A binder for this site on the Activator of Hsp90 ATPase homologue 1/2-like C-terminal domain-containing protein from Bacteroidota had to cover a mixed surface, where leucines and tyrosines lay among acidic side chains, lysines and polar loops. A helical minibinder of 76 residues was altered against it, round by round. All structures and binding effects were computed rather than measured, and may be mistaken.

Target sequence: MVMNFSVSETFPASSQDIYNAWLDGASHSLMTGSNATAGNNVGDSFTSFDEYAWGKNLELVPNEKIVQSWRTTEFSDKEEDSIIEVLFEENGEFTKVIINHSKLPPHGNTYNQGWIDYYFEPMQDYFKLKKP

Starting binder: MTEEELREYYAVIRELHKRVLAAVAPEIKDEKLFRRVRREILRLLLLALIEDEPKFGSEEELAEYVVEAMREFIRQ

Predicted starting complex, target first:
């Protein structure tokens, strides 16, 4: 059985700033507080949270959509990668970021809160500090 | 502060974050507390290095400040 969920949050930043930060290892590391590597082309690999999670860019629509394969050290060799779809809905000085996480293994129910705790919360701090 | 300016601070922030976390991590037994501490270290470093609050005379002074702040945070 595969699991899916969706989480979202709104940030005081442009879609371009968030999109670029997601796909830049240095910025990604700063906004999450853990080491990350990334690339901004389809097929590029990424790692996050000190190599706890990793995957590849599957589809990129600049400033609108990032689709990545995604797995962690908790995935067994028999489990296929999950998929994340990161969508950006800009409205004025704010952007709503939506993460649709699909093809999750049965133990993947805890990643919902993980996106909130490890991404959305520190991202709020990060983008607020960058805002003029 | 521009994205270029943040990248200039990246190596300093990451090194200090790593040092502080390594110094306090042995004192943390709970994974939830560990995650909170890791986030709080980053917040304090960003404030000090980018917002210049509070002010420090050296990177070592800042690191020591954050280590002590996290030890108090952990003891609660």
């Amino acid at each position: 059985m595969v699991m899916n969920f969706s989480v979202s949050e709104t940030f005081p930043a442009s879609s371009q700033d968030i999109y670029n930060a997601w796909l830049d290892g240095a910025s990604h590391s700063l906004m999450t507080g853990s080491n990350a590597t990334a690339g901004n082309n389809v097929g590029d690999s990424f790692t996050s949270f000190d190599e706890y999670a990793w995957g590849k860019n599957l589809e990129l629509v600049p400033n609108e959509k990032i689709v990545q394969s995604w797995r962690t050290t908790e995935f067994s060799d028999k489990e296929e990668d999950s998929i994340i779809e990161v969508l950006f809905e800009e409205n004025g000085e704010f952007t709503k970021v939506i993460i649709n996480h699909s093809k999750l293994p049965p133990h993947g129910n805890t990643y919902n809160q993980g996106w909130i705790d490890y991404y959305f919360e520190p991202m709020q701090d990060y983008f607020k500090l960058k805002k003029p | 502060m521009t994205e270029e300016e943040l990248r200039e601070y990246y190596a300093v922030i990451r090194e200090l974050h790593k040092r502080v976390l390594a110094a306090v991590a042995p004192e943390i037994k709970d994974e939830k507390l560990f995650r909170r501490v890791r986030r709080e270290i980053l917040r304090l470093l960003l404030l000090a290095l980018i917002e210049d609050e509070p002010k420090f005379g050296s990177e070592e002074e800042l690191a020591e400040y954050v280590v002590e702040a996290m030890r108090e945070f952990i003891r609660q």

The first round put tyrosine in place of the binder's Met1 and glutamate in place of Arg35, and scoring suggested poorer binding. Met1 had only grazed target Lys130, while Arg35, on helix 2, had hydrogen-bonded to and rested against target Tyr118. The variant could not be placed reliably. Glutamate may have been repelled by the acidic residues around Tyr118, though neither swap was tested alone.

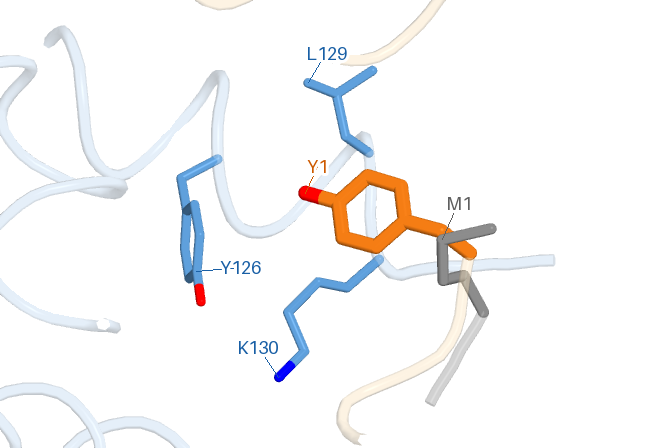
Tyrosine in place of Met1 near target Tyr126, Leu129 and Lys130, with the old side chain gray, the new one orange and target residues blue. These views use one predicted model apiece and draw its polar contacts as dashes; the text counts only contacts that most of the models share.

Due to phenylalanine in place of Tyr10, the predicted interaction was undermined. This helix 1 tyrosine had lain against target Ala26, Ser29 and Leu30, and no dependable pose emerged without it. Only a hydroxyl was removed, which suggested that a polar tip suited this partly polar patch.

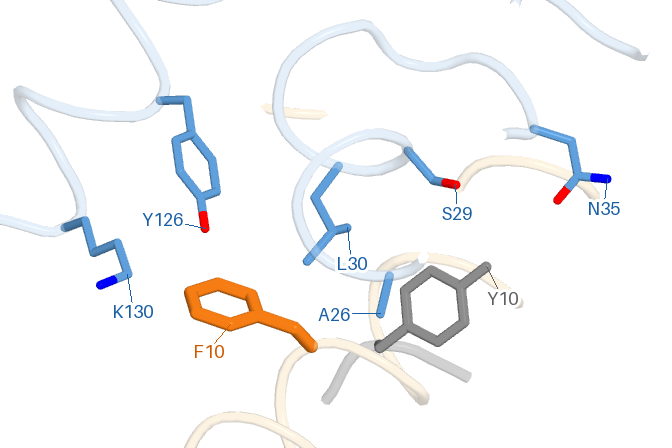
Phenylalanine in place of Tyr10, with target Ala26, Ser29, Leu30 and Asn35.

With phenylalanine in place of Tyr9 and isoleucine in place of Val67, the binder appeared to underperform the running best, still the starting design. Neither original residue, on helices 1 and 3 respectively, had touched the target consistently. The variant's position was uncertain, and the contacts offered no explanation.

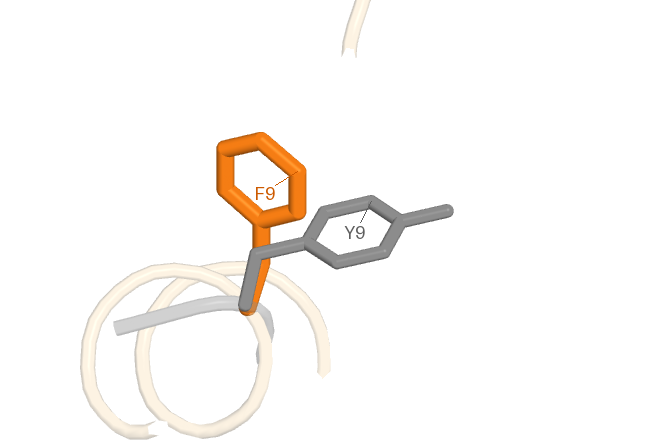
Phenylalanine in place of Tyr9, overlaid on the earlier pose, with no target residue close enough to draw.

Scoring aspartate in place of Arg38 and glutamate in place of Arg43 suggested weaker binding. Arg38 had hydrogen-bonded to target Ser34 and leaned on Phe49, and Arg43 had brushed target Asp125. No trustworthy pose was found, plausibly because both swaps brought negative charge toward an acidic surface.

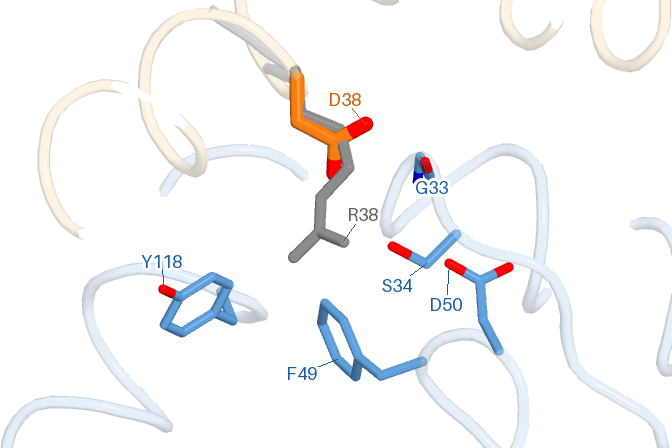
Aspartate in place of Arg38, overlaid on the earlier pose, with target Ser34, Phe49 and Asp50.

Tyrosines in place of both Arg35 and Arg43 left the modelled interaction essentially undisturbed. Tyr35 gave up the hydrogen bond to target Tyr118 but lay against that ring and Phe49, while Tyr43 settled against target Asp125 and Leu129. Added packing may have offset the lost charges. The starting design stayed the running best.

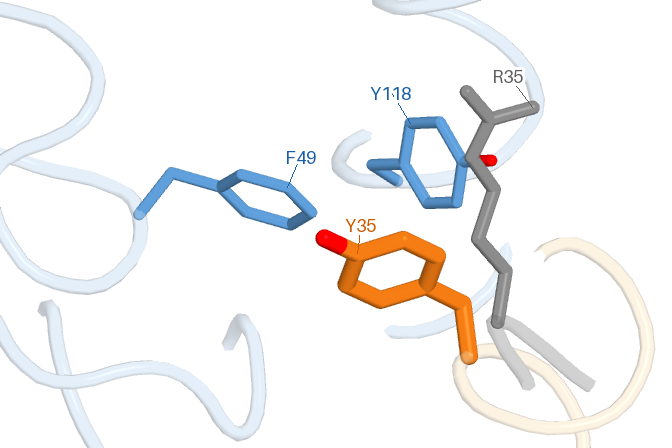
Tyrosine in place of Arg35, with target Phe49 and Tyr118.

With lysine in place of Arg14 and histidine in place of Leu42, the binder was predicted to outbind the running best, and both swaps were carried forward. Arg14 had contacted target Ser34 and Asn35 and formed a salt bridge with Asp50, whereas lysine merely skimmed Asn35. Leu42 had hardly reached target Leu30 and Gly33, but histidine nestled against both and hydrogen-bonded to the Leu30 backbone.

Elsewhere, binder Arg35 gained a salt bridge with target Glu121 and Arg38 a bond to the target's Gly33 backbone, while binder Leu6 loosened from target Tyr126 and Lys130. Histidine's fit to exposed backbone was a plausible cause of the gain, but was not isolated.

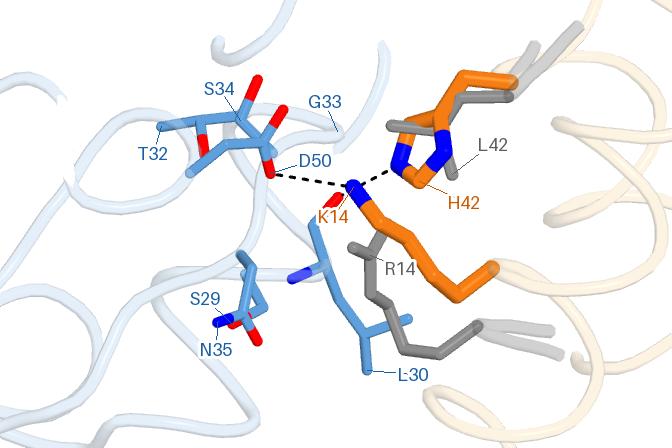
Lysine in place of Arg14 and histidine in place of Leu42, with target Leu30, Gly33, Asn35 and Asp50.

Scoring glutamate in place of Arg39 and aspartate in place of Leu47 suggested far poorer binding. Arg39 had formed salt bridges with target Glu121 and Asp125, and Leu47 had rested on target Leu129. The variant found no settled pose. One swap probably turned attraction into repulsion, and the other set a charge beside a nonpolar side chain.

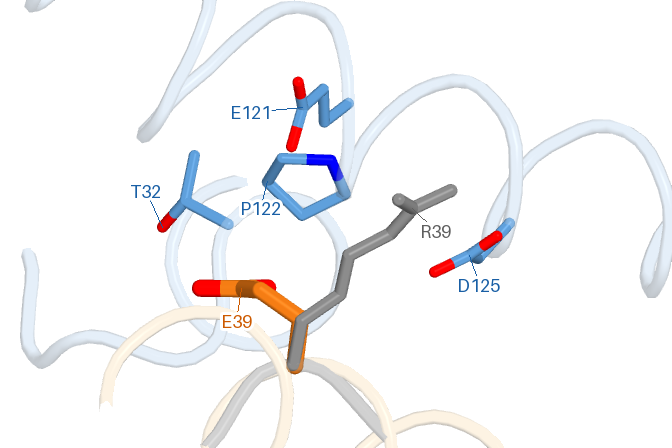
Glutamate in place of Arg39, overlaid on the earlier pose, with target Glu121, Pro122 and Asp125.

Due to isoleucine in place of Leu46, the computed interaction was severely undermined. This helix 2 leucine had fitted against target Tyr126 and Leu129, and its isomer gave no reliable pose. Shape evidently mattered, since isoleucine is just as greasy but branches closer to the backbone.

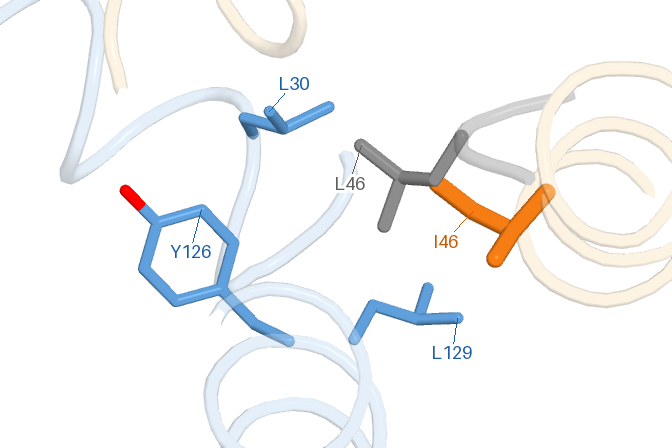
Isoleucine in place of Leu46, with target Leu30, Tyr126 and Leu129.

With glutamine in place of Glu3 and asparagine in place of Leu46, the binder appeared to fall short of the running best, and its placement was unclear. Glu3 had sat near the like charge of target Asp24, so neutralizing it seemed harmless. The likelier cost was a polar amide facing target Tyr126 and Leu129, although the swaps were not separated.

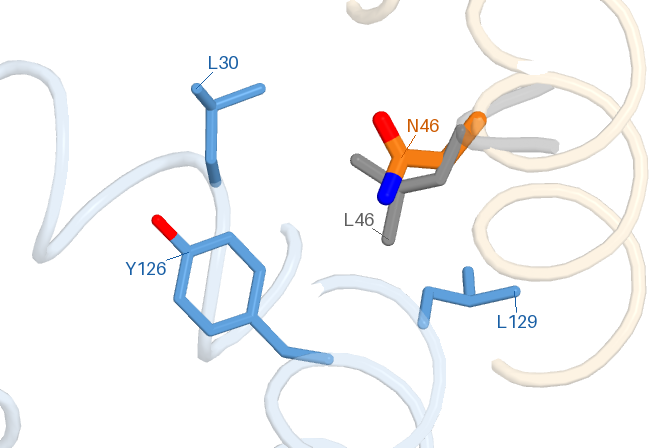
Asparagine in place of Leu46, overlaid on the earlier pose, with target Leu30, Tyr126 and Leu129.

Scoring arginine in place of His17 and alanine in place of Leu47 suggested better binding, and both joined the running best. His17 had by then no lasting target contact, whereas the longer arginine reached target Gly33 and hydrogen-bonded to its backbone. Alanine still touched target Leu129, as leucine had. The added reach may have helped, but the credit belonged to the pair.

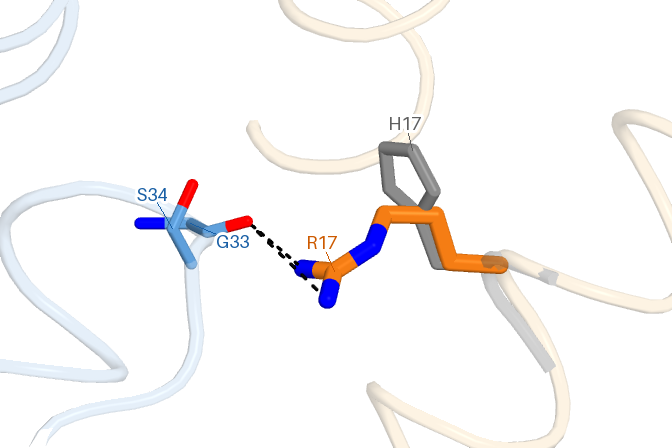
Arginine in place of His17, with target Gly33 and Ser34.

Lysine in place of Arg39 and methionine in place of Ile50 sharply undermined the predicted interaction. Lysine kept the salt bridge with target Glu121 and bonded to the Asp117 backbone, but lost Asp125. Ile50 had lain against target Leu129, while methionine only grazed Lys130. Binder Lys14, Arg17 and Arg35 also shed packing. Arginine's broad charged end may have been needed to span both acids, though methionine could equally have been responsible.

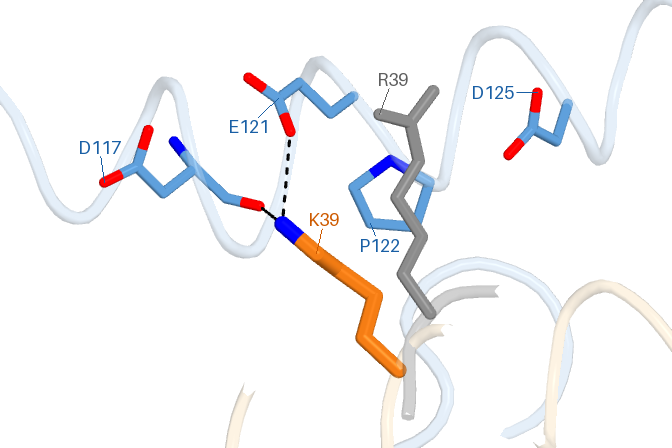
Lysine in place of Arg39, with target Asp117, Glu121 and Asp125.

With tryptophan in place of Leu6 and glutamine in place of Arg17, the binder was expected to trail the running best by a wide margin. Leu6 had made only glancing contact with target Leu30 and Tyr126, and Arg17 had held the target's Gly33 backbone. No credible pose emerged. Tryptophan may have been too bulky, glutamine too short, or both.

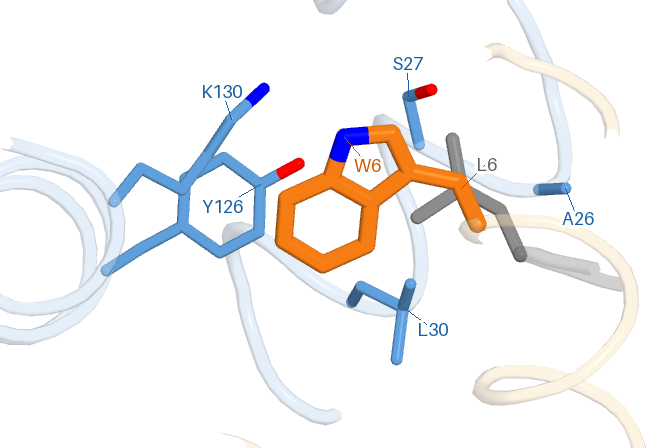
Tryptophan in place of Leu6, with target Ala26, Ser27, Leu30 and Tyr126.

Scoring lysine in place of Glu3 and leucine in place of Ile13 suggested roughly unchanged binding, and neither was kept. Glu3 had no persistent contact at this stage, and lysine just brushed target Asp24 and Asn40. Leucine, like isoleucine, scarcely met target Leu30. Binder Glu51 picked up target Leu129 and Lys130 while Lys14 and Ala47 lost packing, perhaps an even trade.

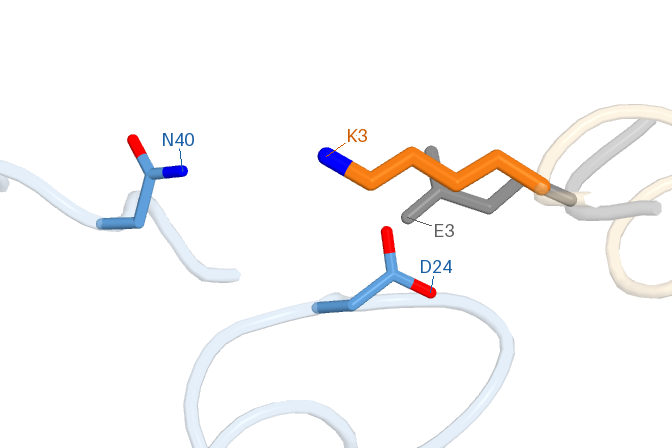
Lysine in place of Glu3, with target Asp24 and Asn40.

Due to histidine in place of Tyr10 and tyrosine in place of Lys14, the modelled interaction was weakened. Histidine preserved Tyr10's packing with target Ser29 and Leu30 and its hydrogen bond to Asn35, and added a bond to Ser29. Tyr14 touched target Asn35 as lysine had. These local contacts did not explain the decline, but binder Arg7 left target Ala26 and Ile50 left target Leu129, hinting at poorer seating overall.

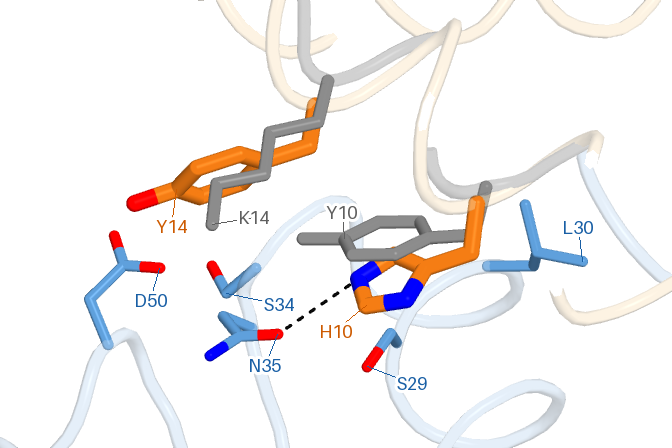
Histidine in place of Tyr10 and tyrosine in place of Lys14, with target Ser29, Leu30 and Asn35.

With asparagine in place of Arg7 and valine in place of Leu46, the binder appeared to do far worse than the running best and could not be positioned with confidence. Arg7 had rested on target Ala26, and Leu46 on target Tyr126 and Leu129. Valine is short and branches like isoleucine, so the result fitted a need for leucine's shape, though losing Arg7 may have contributed.

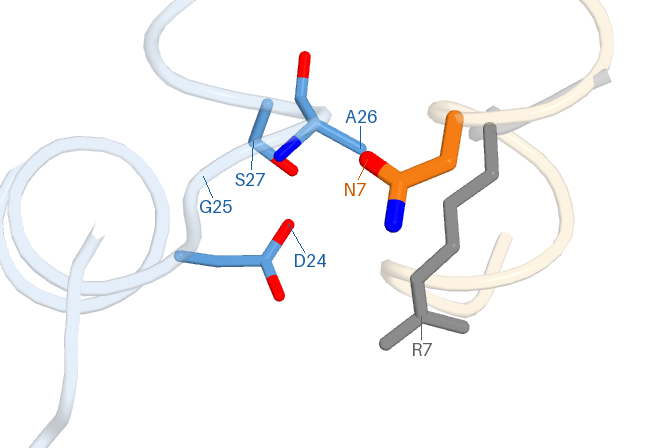
Asparagine in place of Arg7, overlaid on the earlier pose, with target Asp24, Ala26 and Ser27.

Scoring alanine in place of Leu6 suggested much better binding, and the swap was kept. Where leucine had skimmed target Leu30 and Tyr126, alanine tucked against target Ala26 and Ser27. Binder Glu3, Tyr9 and Glu51 gained packing with target Asp24, Leu30 and Leu129 respectively, while Arg7 and Arg17 lost some and Arg38 lost its bond to target Ser34. The small side chain probably let helix 1 sit more snugly, consistent with the earlier result for the tryptophan variant.

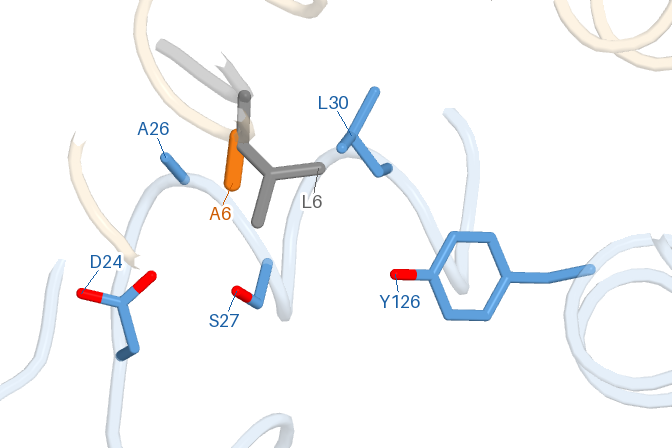
Alanine in place of Leu6, with target Ala26, Ser27, Leu30 and Tyr126.

That design was the overall best, predicted to bind far better than the start and with a confidently modelled interface. Its new residues were Ala6, Lys14, Arg17, His42 and Ala47.

Final binder: MTEEEAREYYAVIKELRKRVLAAVAPEIKDEKLFRRVRREIHRLLLAALIEDEPKFGSEEELAEYVVEAMREFIRQ

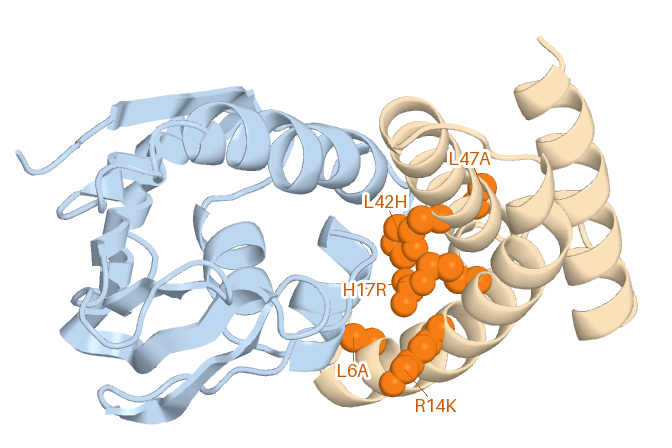
The final complex, with the target pale blue, the binder pale orange and the changed side chains as orange spheres.

On binder helix 1, the predictions favored a small residue at position 6 against target Ala26 and Ser27, tyrosine at 10 against target Ser29, Leu30 and Asn35, and a long hydrogen-bond donor at 17 for the target's Gly33 backbone. On helix 2, they favored arginines at 35, 38 and 39 facing target Glu121, Asp50 and Asp125, histidine at 42 for the target's Leu30 backbone, and leucine at 46 against target Tyr126 and Leu129, with Ile50 alongside. Tyrosines were tolerated at 35 and 43.

The predictions argued against acids on the contact face of helix 2, bulk at position 6, removal of the Tyr10 hydroxyl, and polar or beta-branched residues at 46. Only the preferences at 6, 10 and 46 had support from single swaps, and the rest were inferred from pairs and contacts.